# Designing a nanobody against a ribonuclease P protein

The target is the ribonuclease P protein component from Candidatus Uhrbacteria.

Target sequence: MLSAENRLRKKKDFEILFAKGKNVFDTLYGVRFRKNMLPVSRFAFVVGTKVSKSAVVRNRIRRRLREIIRHRIFSLESGYDVAFIARVEAKNASFHVLEERMDALLKKTPFLKKDV

Starting nanobody, numbered sequentially: EVQLLESGGGLVQAGDSLRLSCAASGRTFSLEAMGWFRQAPGKEREFVAAIDWSDGSTYYADSVKGRFTISRDNAKNTVYLQMNSLKPEDTAIYYCAAMIFLLEGWYSNPVYYDYWGQGTQVTVSS

Modelled complex:
């Protein structure tokens, strides 16, 4: 999957991301992002109980989002803290829809490499 | 982007009631929660109440439970704070706030609120 150094884990870093980061979103996702001072990007994948009360369902959605981003990791810039947040509509979306909508959202961010 | 406009503040006596309003405009379809915070002079901004925009669930700080009621009018994109049995300790600037992403436990942490009003003064005299 993603390596440990590419995981956004600390509560304080998460709070800074939400306090000072920028948003791109649609009906399936939110993407919160901010420049960090590290040589790597760090990612969090957030699926709340509003999306599903079933932990199994939430973990499945989380794994699908991680896979979508893992396949694109070489297309993403280093030096960003990023949270990908599922919204309610993501629960029933097909993997193809999840991918297509993520690609559209990533194009609106500064951490998608331009020449890929 | 969302703009929030509070109204309804003022000077009242202890035991009185007051109703605050917060009208949201702009890209309001993206909001998952709205709430109220307050700040007394020399103190940190503190959570008062919040409402889940989708299912109407409400959350309150312990200091206001039973006295304050948060409600919403989705057609007007407006949230209300009914404040009953007011005490001098309720004196503060009251801020409306709105949140794009509501997760469990986030409603009381101002860090997770994306949009803020300019505030309305509530003064409760003894």
């Amino acid at each position: 999957m993603l390596s440990a150094e590419n995981r956004l884990r600390k509560k304080k870093d998460f709070e800074i991301l939400f306090a000072k980061g920028k948003n791109v979103f649609d009906t399936l996702y939110g993407v919160r992002f901010r420049k960090n001072m590290l040589p790597v990007s760090r990612f969090a994948f957030v699926v709340g109980t509003k999306v599903s009360k079933s932990a199994v369902v939430r973990n499945r959605i989380r794994r699908r989002l991680r896979e979508i981003i893992r396949h694109r990791i070489f297309s993403l810039e280093s030096g960003y803290d990023v949270a990908f947040i599922a919204r309610v509509e993501a629960k029933n979306a097909s993997f193809h829809v999840l991918e297509e909508r993520m690609d559209a959202l990533l194009k609106k961010t500064p951490f998608l490499k331009k020449d890929v | 982007e969302v703009q929030l406009l509070e109204s309804g503040g003022g000077l009242v006596q202890a035991g009185d009631s007051l109703r605050l309003s917060c009208a949201a405009s702009g890209r309001t379809f993206s909001l998952e929660a709205m709430g109220w915070f307050r700040q007394a002079p020399g103190k940190e901004r503190e959570f008062v109440a919040a409402i889940d925009w989708s299912d109407g669930s409400t959350y309150y700080a312990d200091s206001v439970k039973g006295r304050f009621t948060i409600s919403r009018d989705n057609a007007k994109n407006t949230v209300y704070l009914q404040m009953n049995s007011l005490k001098p300790e309720d004196t503060a600037i009251y801020y409306c706030a709105a949140m794009i992403f509501l997760l469990e436990g986030w409603y009381s942490n101002p860090v997770y609120y994306d949009y803020w009003g300019q505030g309305t003064q509530v003064t409760v005299s003894s």

All structures and binding effects here are computed, and would need experiments to confirm them.

## The loops facing the target's Phe14, Phe18 and Phe25

The binder's CDR3 rests Ile100 on target Phe25, and Trp106 on target Phe14 and Phe18. Is the I100P, W106R variant predicted to bind worse than the starting baseline?

No, it is about equivalent, so the baseline stays. Pro100 still meets Phe25, while Arg106 keeps only Phe14. Binder Leu103 picks up Phe18, perhaps compensating.

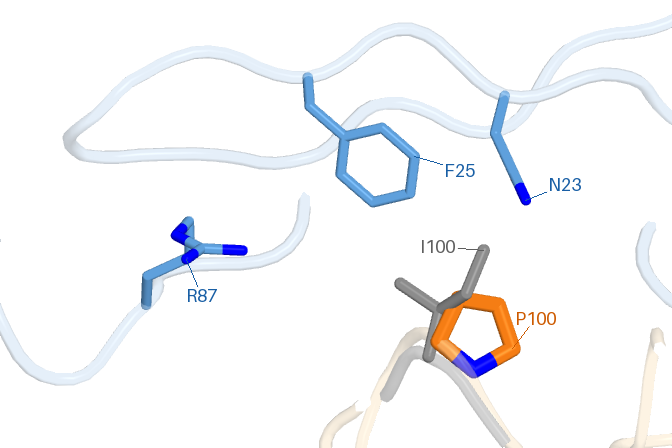
I100P, with the old side chain gray, the new one orange, and target Asn23, Phe25 and Arg87 blue. In every panel, a dashed line is a polar contact in that particular model; the text goes by what most predictions agree on, which may be fewer bonds.

Binder Arg27 lies against target Phe25, Glu32 pairs with target Arg87, and Tyr112 touches target Phe18. Would R27V, E32D and Y112N together be a predicted gain or loss for binding?

A large loss. The variant cannot be placed reliably on the target, so no contacts reveal the cause.

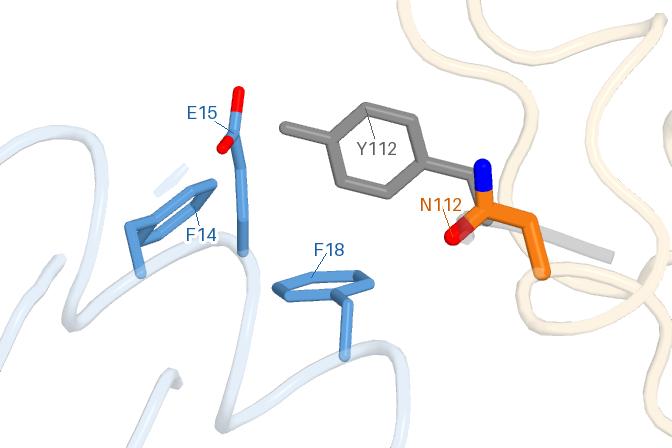
Y112N beside target Phe14, Glu15 and Phe18.

In CDR1, Ser30 touches target Phe25 and makes a backbone hydrogen bond to target Arg87, Glu32's partner. Does S30V with E32D give better predicted affinity?

No, about equal. Val30 keeps Phe25, but both links to Arg87 disappear, so they seem dispensable here. That shifts suspicion for the previous loss toward R27V or Y112N.

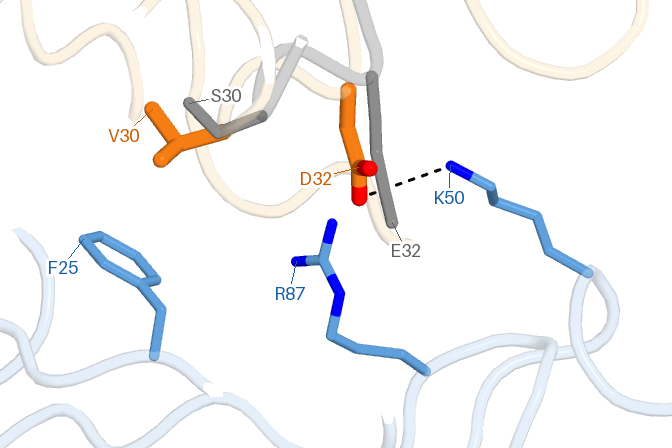
S30V and E32D with target Phe25, Lys50 and Arg87.

Binder Leu103 sits against target Val46 and Gly48, and Tyr112 against target Phe18. Does L103I with Y112V strengthen or weaken the modelled complex?

Neither, and the starting design remains the baseline. Val112 makes no lasting contact, but Ile103 reaches target Phe18 and Ile85, possibly making up for the missing ring.

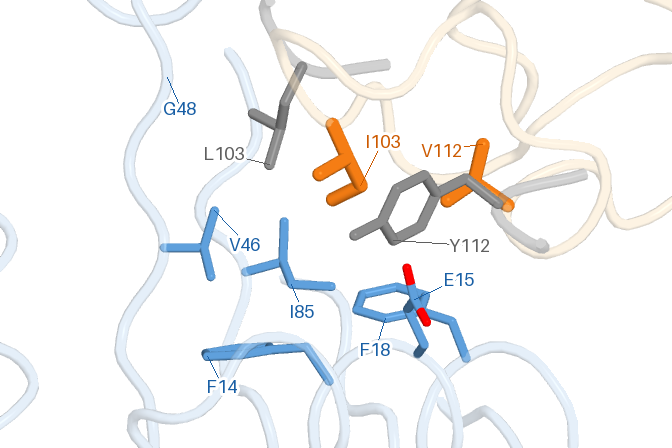
L103I and Y112V among target Phe18, Val46, Gly48 and Ile85.

## CDR3 and its neighbors along the target's strands and loops

Binder Glu104 only grazes target Thr49. Does E104D raise predicted binding when joined by I100P and W106R, at the positions facing the target's phenylalanines?

It does, and all three enter the baseline. Asp104 nestles against target Gly48 and Thr49, hydrogen bonding to the threonine's backbone and side chain. The other two mutations were neutral as a pair, so E104D earns the credit. Its shorter side chain probably holds the carboxylate where this loop can bond to it.

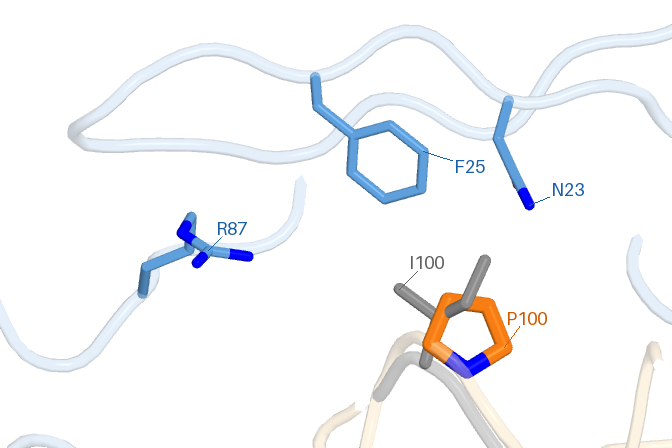
I100P near target Asn23, Phe25 and Arg87.

Binder Pro100 touches target Phe25, while Asp114 hydrogen bonds to target Asn23 and pairs with target Arg32. Would a P100I, D114E variant be a stronger or weaker candidate?

Neither, by prediction, so it is set aside. Glu114 keeps both partners, and Ile100 keeps Phe25 while adding a backbone hydrogen bond to target Arg87. An extra bond need not bring a gain.

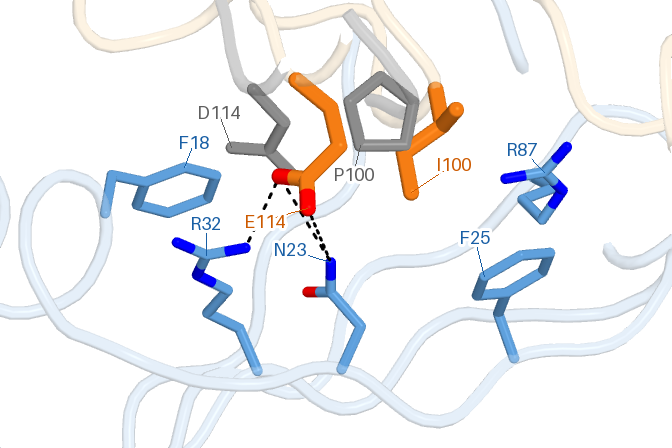
D114E and P100I with target Asn23, Phe25, Arg32 and Arg87.

Binder Phe29 brushes target Arg87, and Phe101 spreads over target Asn23, Phe25, Gly30 and Ile85. Is the F29I, F101V variant expected to bind worse than the baseline?

Yes, it is worse. Ile29 gains packing on Phe25 and Arg87, but Val101 loses Asn23 and Gly30. Valine may be too short to fill the space over the glycine. Binder Glu32 also ends up near target Glu89, a possible repulsion.

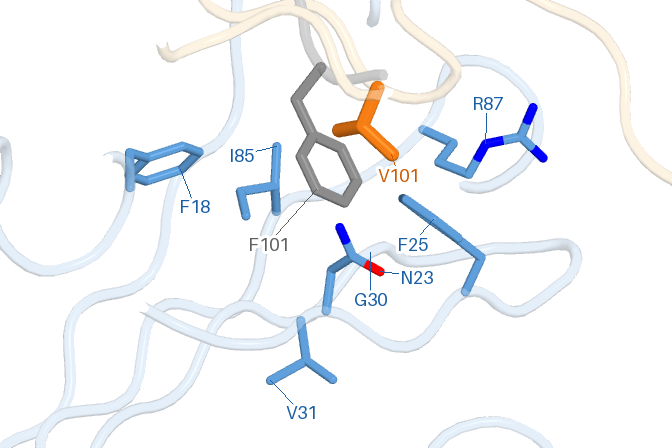
F101V against target Asn23, Phe25, Gly30 and Ile85.

With Phe101 on that same patch, binder Leu103 contacts target Phe14 and Phe18. Would F101M with L103V be a gain or a loss?

A predicted loss. Met101 keeps the ring's partners and adds target Val31, and Val103 retains both phenylalanines, so the contacts do not explain it. A flexible chain may replace a flat ring poorly, though neither mutation is tested alone.

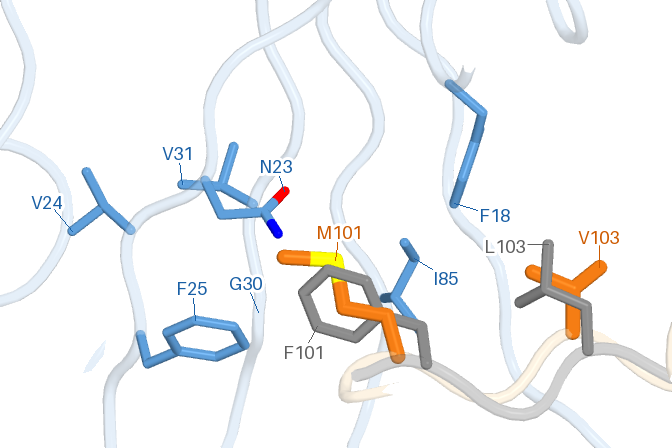
F101M and L103V with target Phe18, Phe25, Gly30, Val31 and Ile85.

Beside Leu103 and its aromatic partners, binder Asp104 bonds to target Thr49. Does L103I with D104S give better affinity than the baseline has?

No, predicted affinity is far poorer, and no dependable binding arrangement emerges. L103I was tolerated in an earlier combination, which makes the lost aspartate the likelier cause.

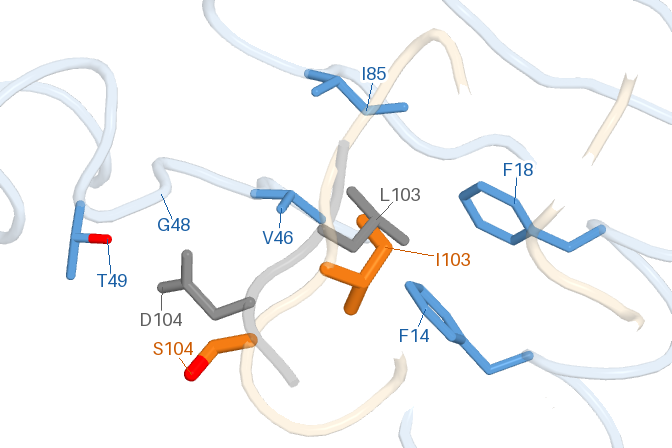
L103I and D104S with target Phe14, Phe18, Gly48 and Thr49.

Binder Val111 touches target Ala19, while Asp104 holds the target's Thr49 loop. Does D104N with V111Y strengthen or weaken the modelled complex?

It weakens it greatly, leaving the binder's position uncertain. Asparagine has aspartate's size without its charge, so the carboxylate may matter, but a bulky tyrosine could also crowd the target's helix.

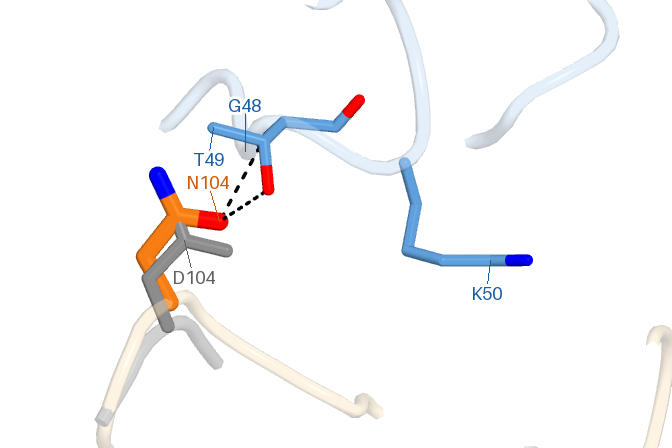
D104N beside target Gly48, Thr49 and Lys50.

## Around the target's Arg87 and Lys50

Binder Ser30 lies against target Phe25, and its neighbor Leu31 has no stable contact. Does S30R with L31I raise predicted binding?

It does, and both are carried forward. Arg30 still meets Phe25, Ile31 stays unengaged, and binder Arg106 settles onto target Phe14. Arginine may cover an aromatic ring better than serine, but the two mutations' effects cannot be separated.

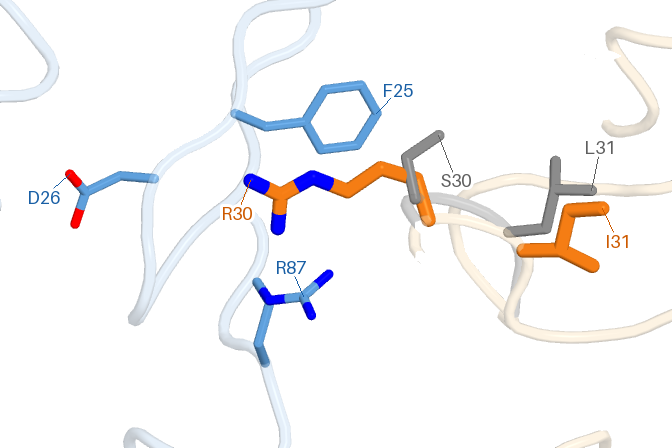
S30R and L31I near target Phe25, Asp26 and Arg87.

Binder Glu32 touches target Lys50 and pairs with target Arg87, while Asp114 engages target Asn23 and Arg32. Would an E32Q, D114E variant be a stronger or weaker candidate?

Weaker, the prediction suggests. Gln32 hardly reaches Arg87, and Glu114 keeps its salt bridge but loses Asn23. Both D114E and E32D have appeared in neutral variants, so removing the negative charge at 32, beside two basic target residues, is a plausible cause.

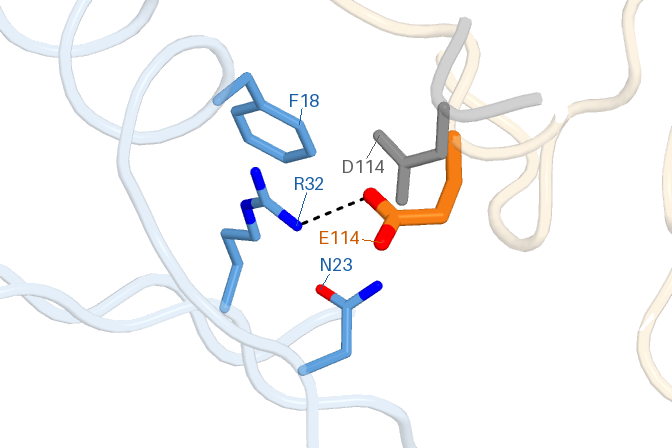
D114E with target Phe18, Asn23 and Arg32.

In CDR3, Met99 has no consistent target contact, and Leu102 leans on target Lys50. Is the M99A, L102F variant predicted to bind worse?

No, it is better, and becomes the baseline. Ala99 remains out of contact and Phe102 only skims Lys50, so the contacts leave the gain unexplained.

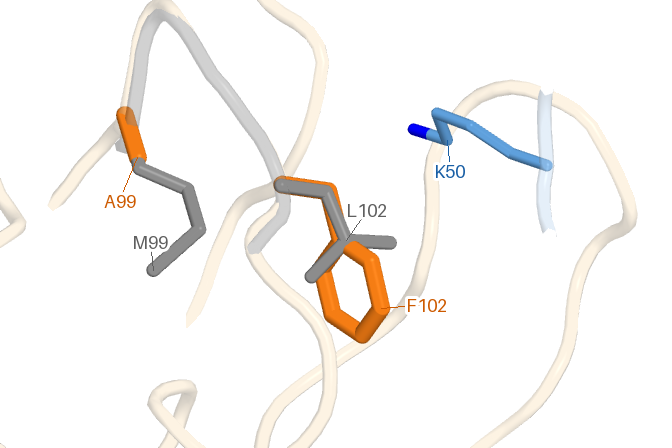
L102F and M99A with target Lys50.

Binder Glu32 now forms salt bridges with target Lys50 and Arg87, and Leu103 rests on target Phe18. Would E32D with L103G be a gain or a loss?

A large predicted loss, with no trustworthy structure to inspect. Glycine removes a hydrophobic side chain and loosens the backbone, making it the likelier cause, although the shorter acid may contribute.

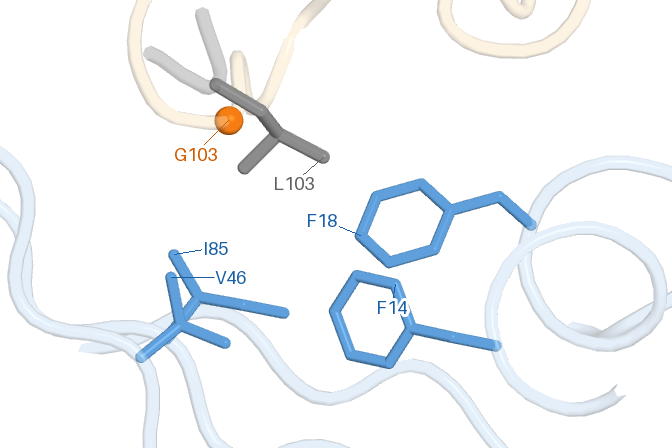
L103G among target Phe14, Phe18, Val46 and Ile85.

Binder Phe29 makes only glancing contact with target Arg87, as does CDR2's Ser54 with target Lys50. Does F29L with S54R strengthen or weaken the modelled complex?

It strengthens it, and both are kept. Leu29 has no lasting contact, while Arg54 lies against Lys50 despite their like charges. The lysine trades its salt bridge to binder Glu32 for one to Asp55, and gains hydrogen bonds with binder Ser57 and Tyr59. This rearranged network may explain the improvement.

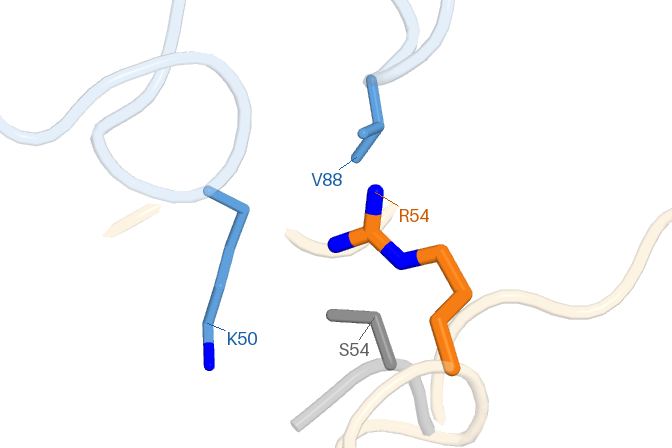
S54R beside target Lys50 and Val88.

## The whole interface

This last variant is the best overall, and is predicted to bind far better than the start. It carries F29L, S30R, L31I, S54R, M99A, I100P, L102F, E104D and W106R.

Final sequence: EVQLLESGGGLVQAGDSLRLSCAASGRTLRIEAMGWFRQAPGKEREFVAAIDWRDGSTYYADSVKGRFTISRDNAKNTVYLQMNSLKPEDTAIYYCAAAPFFLDGRYSNPVYYDYWGQGTQVTVSS

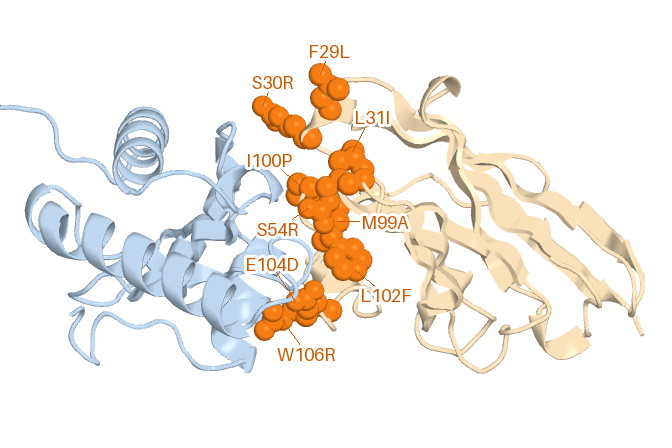
The final complex, with the target pale blue, the binder pale orange and the mutated side chains as orange spheres.

The predictions favor a binder with a hydrophobic center: phenylalanine at 101 over the target's strands, an aliphatic residue such as leucine at 103 on target Phe18, and proline or isoleucine at 100 on target Phe25.

Around that center they favor well-placed acids. The clearest case is Asp104 at target Thr49, joined by an acid at 32 near target Arg87, one at 114 for target Arg32, and Asp52 and Asp55 for target Lys50. Binder Arg30, Arg54 and Phe102 belong to favored pairs, though their individual worth is untested.

The predictions disfavor variants that replace the ring at 101, put glycine at 103, or remove the charge at 32 or 104, as well as the R27V, E32D, Y112N combination. Each of these warnings rests on mutations made together.